Designing a minibinder against an EthD domain-containing protein

The target is an EthD domain-containing protein from Alphaproteobacteria.

Target sequence: MAVLTVLYPAAEGAKFDQAYYDATHIPLVKEAFTPTGLTGVQVLKGVSGGGDAPAPYVVIVNLTFRDVEALQASLAGPRAPEVMGDVPRFTDITPILQISLAS

Starting binder sequence: SRKLSLREMIEYLRRFIGKYRREFPFIRRLFERFVRALERGGRLTQEISDDFIRALEEERRKLRSPKRRRFFQLFIQVMRVLLALPRLQQ

In silico complex, binder last:
Amino acid sequence: MAVLTVLYPAAEGAKFDQAYYDATHIPLVKEAFTPTGLTGVQVLKGVSGGGDAPAPYVVIVNLTFRDVEALQASLAGPRAPEVMGDVPRFTDITPILQISLAS
Amino acid sequence: SRKLSLREMIEYLRRFIGKYRREFPFIRRLFERFVRALERGGRLTQEISDDFIRALEEERRKLRSPKRRRFFQLFIQVMRVLLALPRLQQ
């Protein structure tokens, strides 16, 4: 199985509308990518970087796909532009994307 | 899981960039240059991938609108992922 991790770095003055993300964006992601093999969504909300350190990321989300082919079909798929175009509605943060394989 | 051929990868990428050709018409020219490099080399190499990404980054820097620059930065990040996936299927 393949995981696309999307990390939203914390930064001074950065905006992240958590309510919109939870109520609108994540449901859109599920609707768009489940038909092309999205099997799991795990949203991790930043609370701490350890000790007194602030969390380095506001949100980390793990999008789990059946395999690499499913991940590719979703990102190059017909609804990917809707998902990407929705990002400015909840944040001005440029996310970091990481591909991982689960053993 | 079935491994994608070079032709199939090109077609997926062509479909992806085609969705943005109205907003970012320069992408098609850069993509066709990338396709020609792939066809000459017969496979996707890190050098070919890096050259395409570098060309996209050069165009991003020319965009005057902060909103358009941020969106195109996201587009480039997704393109990096799409270009990495064929090597993971090896």
């Amino acid at each position: 199985m393949a995981v696309l991790t999307v990390l939203y770095p914390a930064a001074e003055g950065a905006k992240f509308d958590q309510a919109y993300y939870d109520a609108t964006h994540i449901p859109l992601v599920k609707e768009a990518f489940t038909p092309t093999g999205l099997t799991g969504v795990q949203v991790l909300k930043g609370v701490s970087g350890g000790g007194d350190a602030p969390a380095p990321y506001v949100v980390i989300v793990n999008l789990t796909f059946r395999d690499v082919e499913a991940l590719q079909a979703s990102l190059a798929g017909p609804r990917a532009p809707e998902v990407m175009g929705d990002v400015p509605r909840f944040t001005d943060i440029t996310p970091i994307l990481q591909i991982s394989l689960a053993s | 899981s079935r491994k994608l051929s070079l032709r199939e990868m090109i077609e997926y990428l062509r479909r992806f960039i085609g969705k943005y050709r109205r907003e970012f018409p320069f992408i098609r020219r850069l993509f066709e240059r990338f396709v020609r490099a792939l066809e000459r080399g017969g496979r996707l190499t890190q050098e070919i991938s890096d050259d395409f990404i570098r060309a996209l980054e050069e165009e991003r820097r020319k965009l005057r609108s902060p909103k358009r620059r941020r969106f195109f930065q996201l587009f480039i990040q997704v393109m990096r992922v799409l270009l990495a996936l064929p090597r993971l299927q090896q």

All structures and effects on binding described here are computed predictions, not experimental measurements.

1. Problem: Classify the effect of the binder mutations Y20F and F75I on binding as increased, decreased, or unchanged. Solution: Predicted to be increased. Position 20 in helix 1 still meets target P81 and M84, and position 75 in helix 4 still meets that methionine. This nonpolar patch may prefer losing the hydroxyl, having a smaller neighbour, or both. The mutant becomes the baseline.

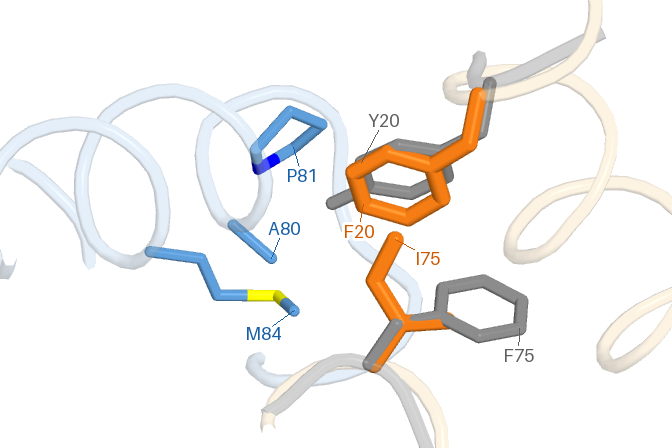
Y20F and F75I beside target A80, P81 and M84, with old side chains gray, new ones orange and target residues blue. These views use one predicted model apiece and draw its polar contacts as dashes; the text goes by what most predictions agree on, which may be fewer bonds.

2. Problem: Tell me whether combining Y12H, R15Y, F20K and Q89K affects binding. Solution: It seems to: predicted binding weakens greatly. Binder K89 gains a salt bridge to target E69, but H12 loses a hydrogen bond to target Q72, and K20 lets go of target M84. Charge probably suits that nonpolar patch poorly. The baseline stands.

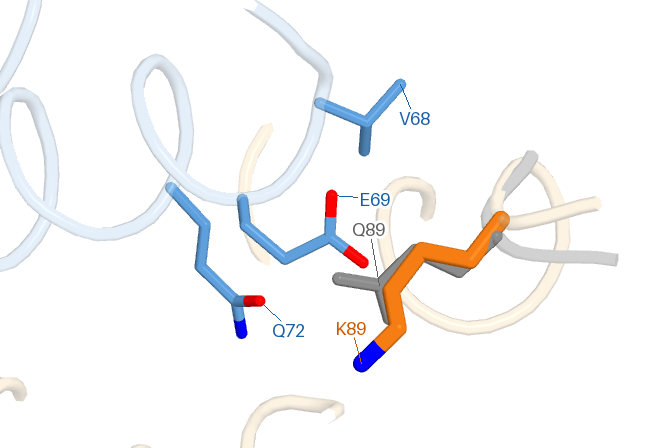
Q89K beside target V68, E69 and Q72.

3. Problem: Does the Q77N, A84F mutant represent an improvement in binding? Solution: No; predicted binding is neither better nor worse. In helix 4, N77 gains a hydrogen bond to the backbone of target P95, and F84 settles against target I99. The added contacts bring no evident benefit, and the baseline stays.

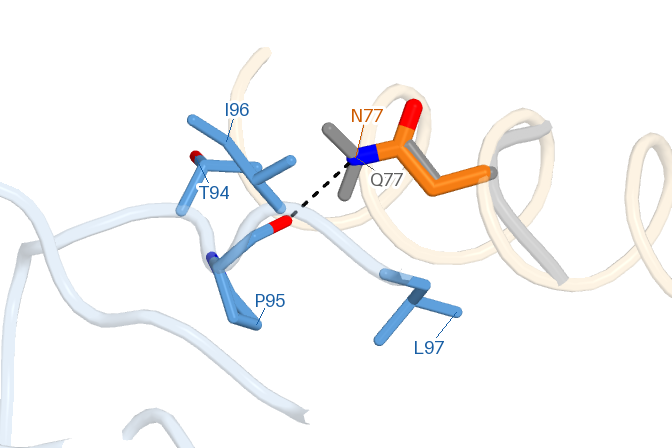
Q77N beside target T94, P95, I96 and L97.

4. Problem: Would you kindly tell me whether Q77N with P86A is a gain or a loss? Solution: A predicted gain. Binder N77 again bonds to the backbone of target P95, while A86 only grazes target Q72. Removing proline may relax helix 4, though neither mutation is tested alone. Both enter the baseline.

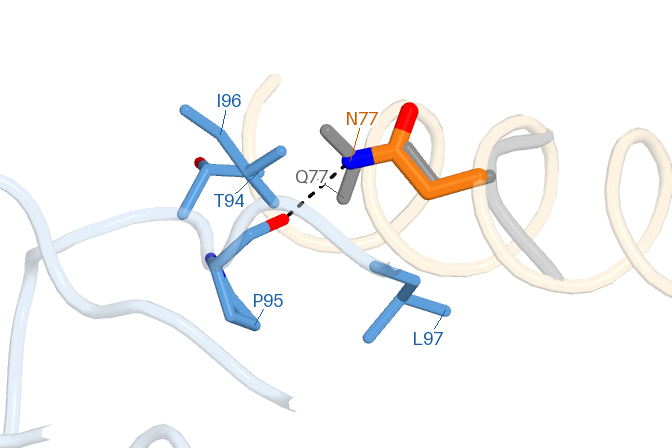
Q77N with target residues T94 through L97.

5. Problem: Does Y12R with E39L favour binding or disfavour it? Solution: Neither, the prediction suggests. Binder R12 keeps the hydrogen bond to target Q72 and adds a salt bridge to target E69, whose benefit may be offset by shedding water. Position 39, in helix 2, stays off the interface. Neither mutation is kept.

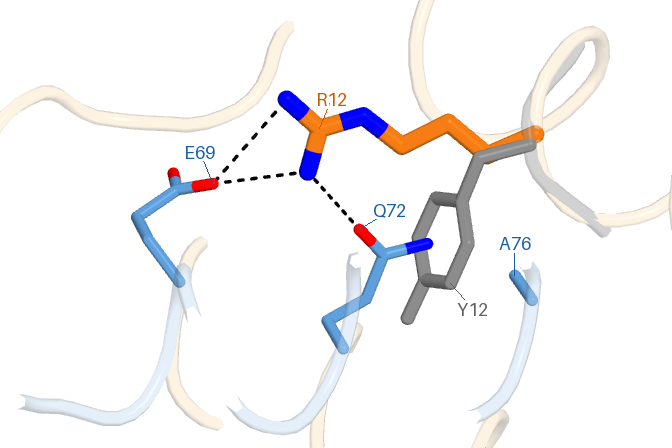
Y12R beside target E69, Q72 and A76.

6. Problem: Evaluate the effect of I75T and V78E on affinity. Solution: Predicted affinity decreases sharply. Binder T75 nearly loses target M84, and E78 puts a carboxylate against target L75 and M84 while giving up target L97. Burying polar groups in this greasy region is the likely cost. The baseline holds.

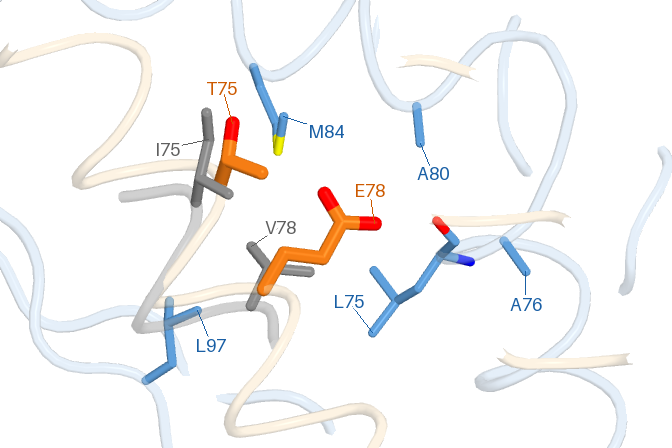
V78E and I75T beside target L75, A76, A80, M84 and L97.

7. Problem: Classify binding after F20W and Q89Y as increased, decreased, or unchanged. Solution: Predicted to be about unchanged. Binder W20 covers target P81 and M84 as phenylalanine does. At the end of helix 4, Y89 keeps target V68 but loses hydrogen bonds to target E69 and Q72, with no apparent net cost. The baseline stays.

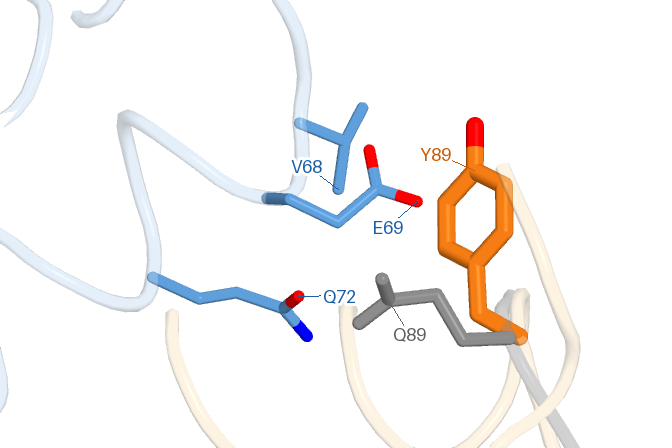
Q89Y beside target V68, E69 and Q72.

8. Problem: Tell me whether F71Y with A86H affects binding. Solution: It seems to: modelled binding weakens. In helix 4, Y71 retains target M84 and G85, and H86 still only brushes target Q72. Elsewhere, binder K19 loses its hydrogen bond to the backbone of target A76, but the mutated residues' own contacts do not explain the decline. Both mutations are dropped.

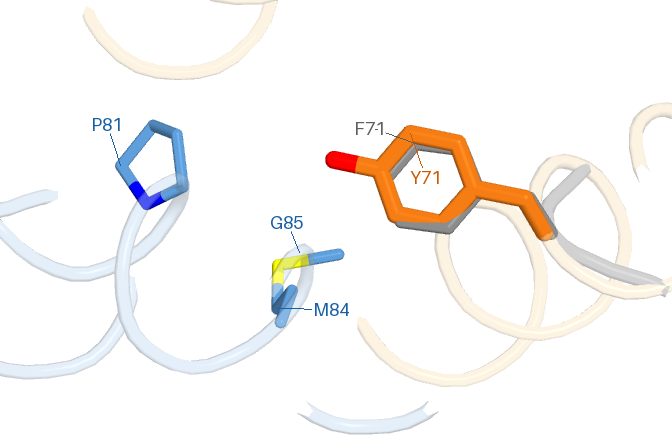
F71Y beside target P81, M84 and G85.

9. Problem: Does the L4H, F16L, K19Y, R70V mutant represent an improvement? Solution: No, a large predicted regression. Binder H4, in a loop, reaches target E69, and V70 stays against target D92 without a complementary charge. In helix 1, L16 loosens its hold on target M84, and Y19 trades the bond to target A76 for contact with target P78. Any of these may contribute, and none is kept.

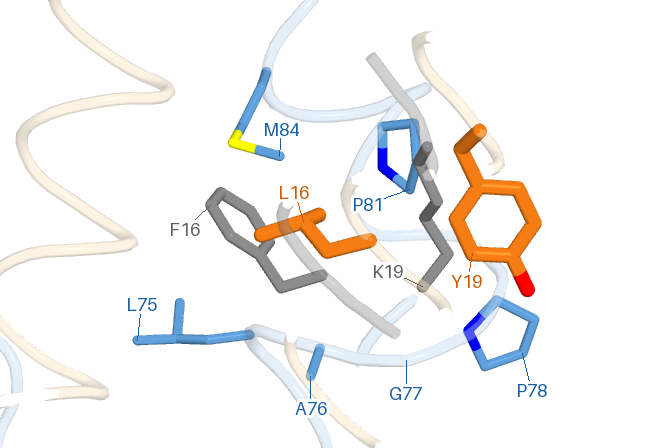
K19Y and F16L beside target L75, A76, P78, P81 and M84.

10. Problem: In your view, is combining Y12S, K19G, I75V and L88M a gain or a loss? Solution: A gain, as computed. Binder S12 and G19 give up hydrogen bonds to target Q72 and A76, V75 keeps target M84, and M88 in helix 4 newly reaches target L101. That nonpolar contact may outweigh the lost bonds, but the credit cannot be divided. All four join the baseline.

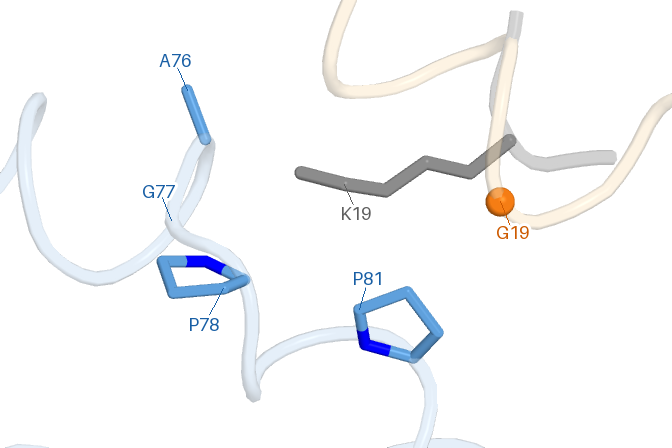
K19G beside target A76, G77, P78 and P81.

11. Problem: Does F16H with A84L favour binding or disfavour it? Solution: It is predicted to disfavour it. Binder H16 adds a hydrogen bond to the backbone of target L75, and L84 rests on target I99. However, a more polar ring now faces target M84, and binder V78 and V81 lose some packing, which may cost more. The baseline stands.

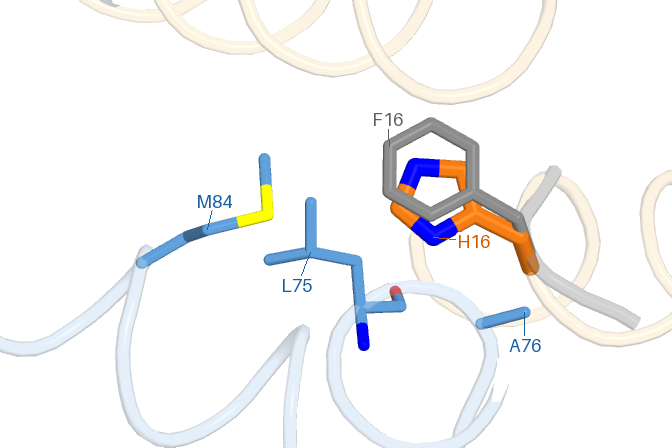
F16H beside target L75, A76 and M84.

12. Problem: Evaluate the effect of S65R and F71M on affinity. Solution: No discernible effect is predicted. Binder loop position 65 remains clear of the target. M71 in the binder loses target P88 but keeps target M84 and G85, so a long nonpolar chain can apparently stand in for the ring. The baseline is retained.

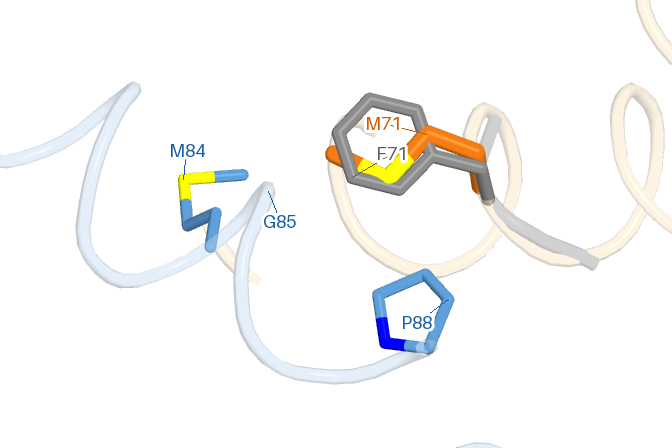
F71M beside target M84, G85 and P88.

13. Problem: Classify binding after L4A and L85F as increased, decreased, or unchanged. Solution: Predicted to be greatly decreased. Binder A4 loses only a glancing contact. In helix 4, F85 exchanges target L71 for V68, while binder N77, V81 and M88 lose contacts with the target's strands. The ring may be too bulky for the helix to seat properly. Neither mutation is kept.

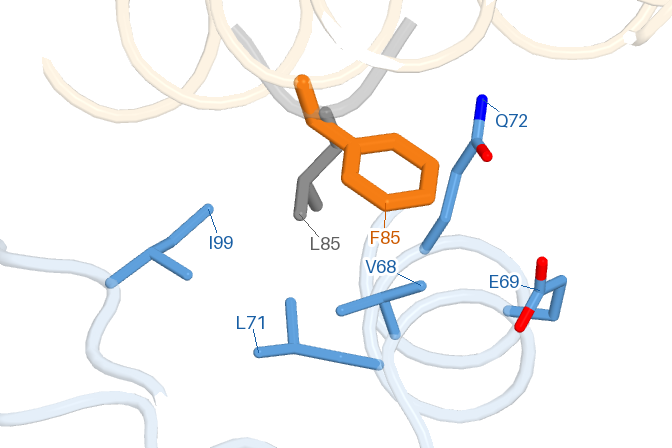
L85F beside target V68, E69, L71, Q72 and I99.

14. Problem: Tell me whether L74Q with L85H affects binding. Solution: It seems to: computed binding weakens severely. In helix 4, Q74 loses target M84 and V87, and H85 leaves target L71, Q72 and I99 for V68. Polar side chains probably cannot replace leucine at these largely hydrophobic sites. The baseline holds.

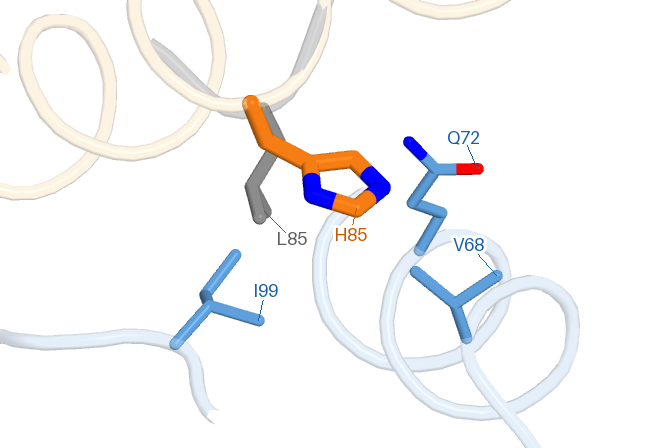
L85H beside target V68, Q72 and I99, with the old binder laid onto the new pose.

15. Problem: Does the Q73I, L82F mutant represent an improvement? Solution: No, a predicted regression. In helix 4, I73 keeps target T94, and F82 spreads from target L75 onto Q72 and A76. Binder V81 loses target L75, suggesting that the ring crowds its neighbour out. Both mutations are dropped.

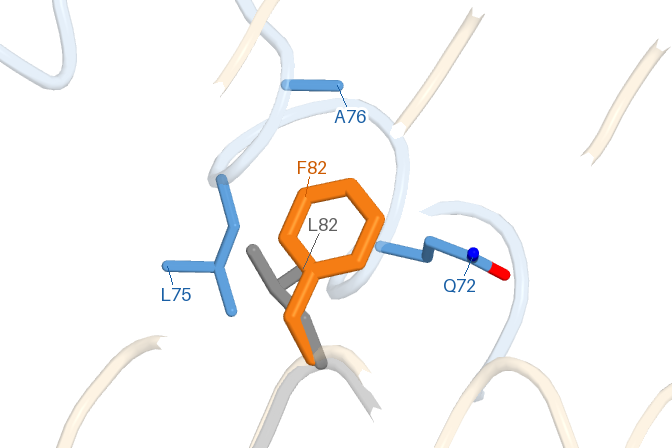
L82F beside target Q72, L75 and A76.

16. Problem: Would you kindly say whether S1N with F71V is a gain or a loss? Solution: A large predicted loss. At the binder's N terminus, N1 loses serine's hydrogen bond to target E69. Binder V71 loses target M84 and G85 and scarcely reaches target P88, probably because it is too short. Either change could matter, and the baseline stays.

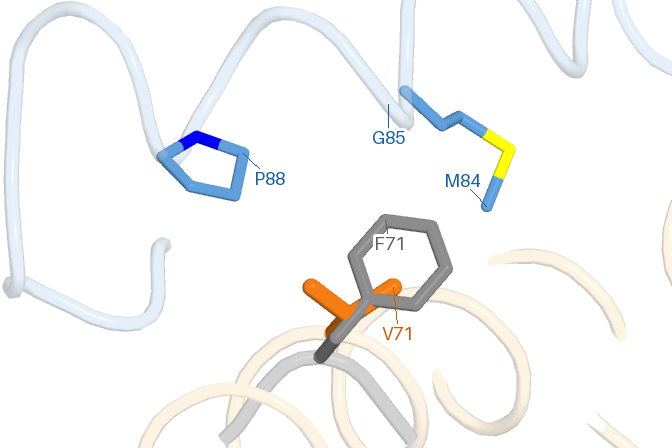
F71V beside target M84, G85 and P88.

17. Problem: Do S12R, F71D, L74F and V75F together favour binding or disfavour it? Solution: They disfavour it, as modelled. Binder R12 gains a salt bridge to target E69 and a hydrogen bond to target Q72, and F74 keeps leucine's partners. But binder D71 abandons target M84 and G85, and F75 only skims that methionine. Lost nonpolar packing probably dominates, and the baseline stands.

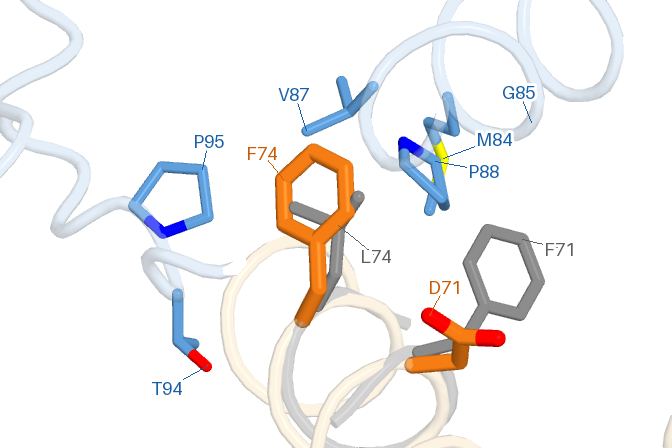
L74F and F71D beside target M84, G85, V87, P88, T94 and P95.

The best design is mutant 10, which differs from the start by Y12S, K19G, Y20F, F75V, Q77N, P86A and L88M and is predicted to bind far better.

Final binder sequence: SRKLSLREMIESLRRFIGGFRREFPFIRRLFERFVRALERGGRLTQEISDDFIRALEEERRKLRSPKRRRFFQLVINVMRVLLALARMQQ

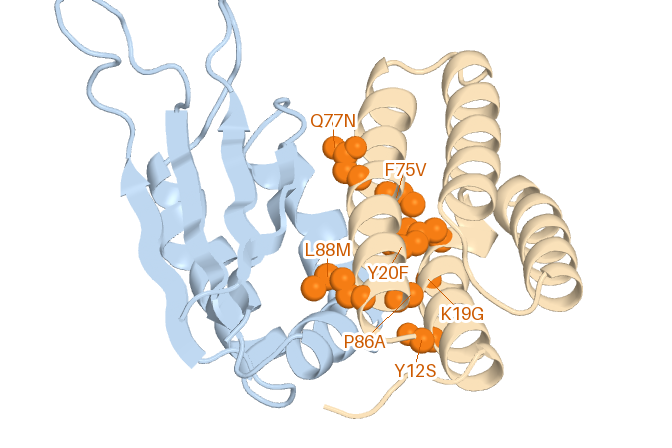
The final complex, with the target pale blue, the binder pale orange and side chains that differ from the start as orange spheres.

The predictions favour a nonpolar collar around target M84, formed by binder F16 and F20 in helix 1 and F71, L74, V75 and V78 in helix 4. Positions 16 and 20 appear to suit hydrophobic rings, 71 phenylalanine or methionine, and the others aliphatic side chains. Further along helix 4, the favoured design lays V81, L82, L85 and M88 across target L4, L71, L75, L97, I99 and L101. It also bonds binder N77 to the backbone of target P95 and has alanine in place of proline at binder position 86.

Although the mutations are always tested in groups, the predictions argue against polar or charged residues in the collar, short side chains at binder position 71, and rings at 82 or 85. Added salt bridges to target E69 never accompany a predicted gain, so well-fitted hydrophobic packing appears to come first.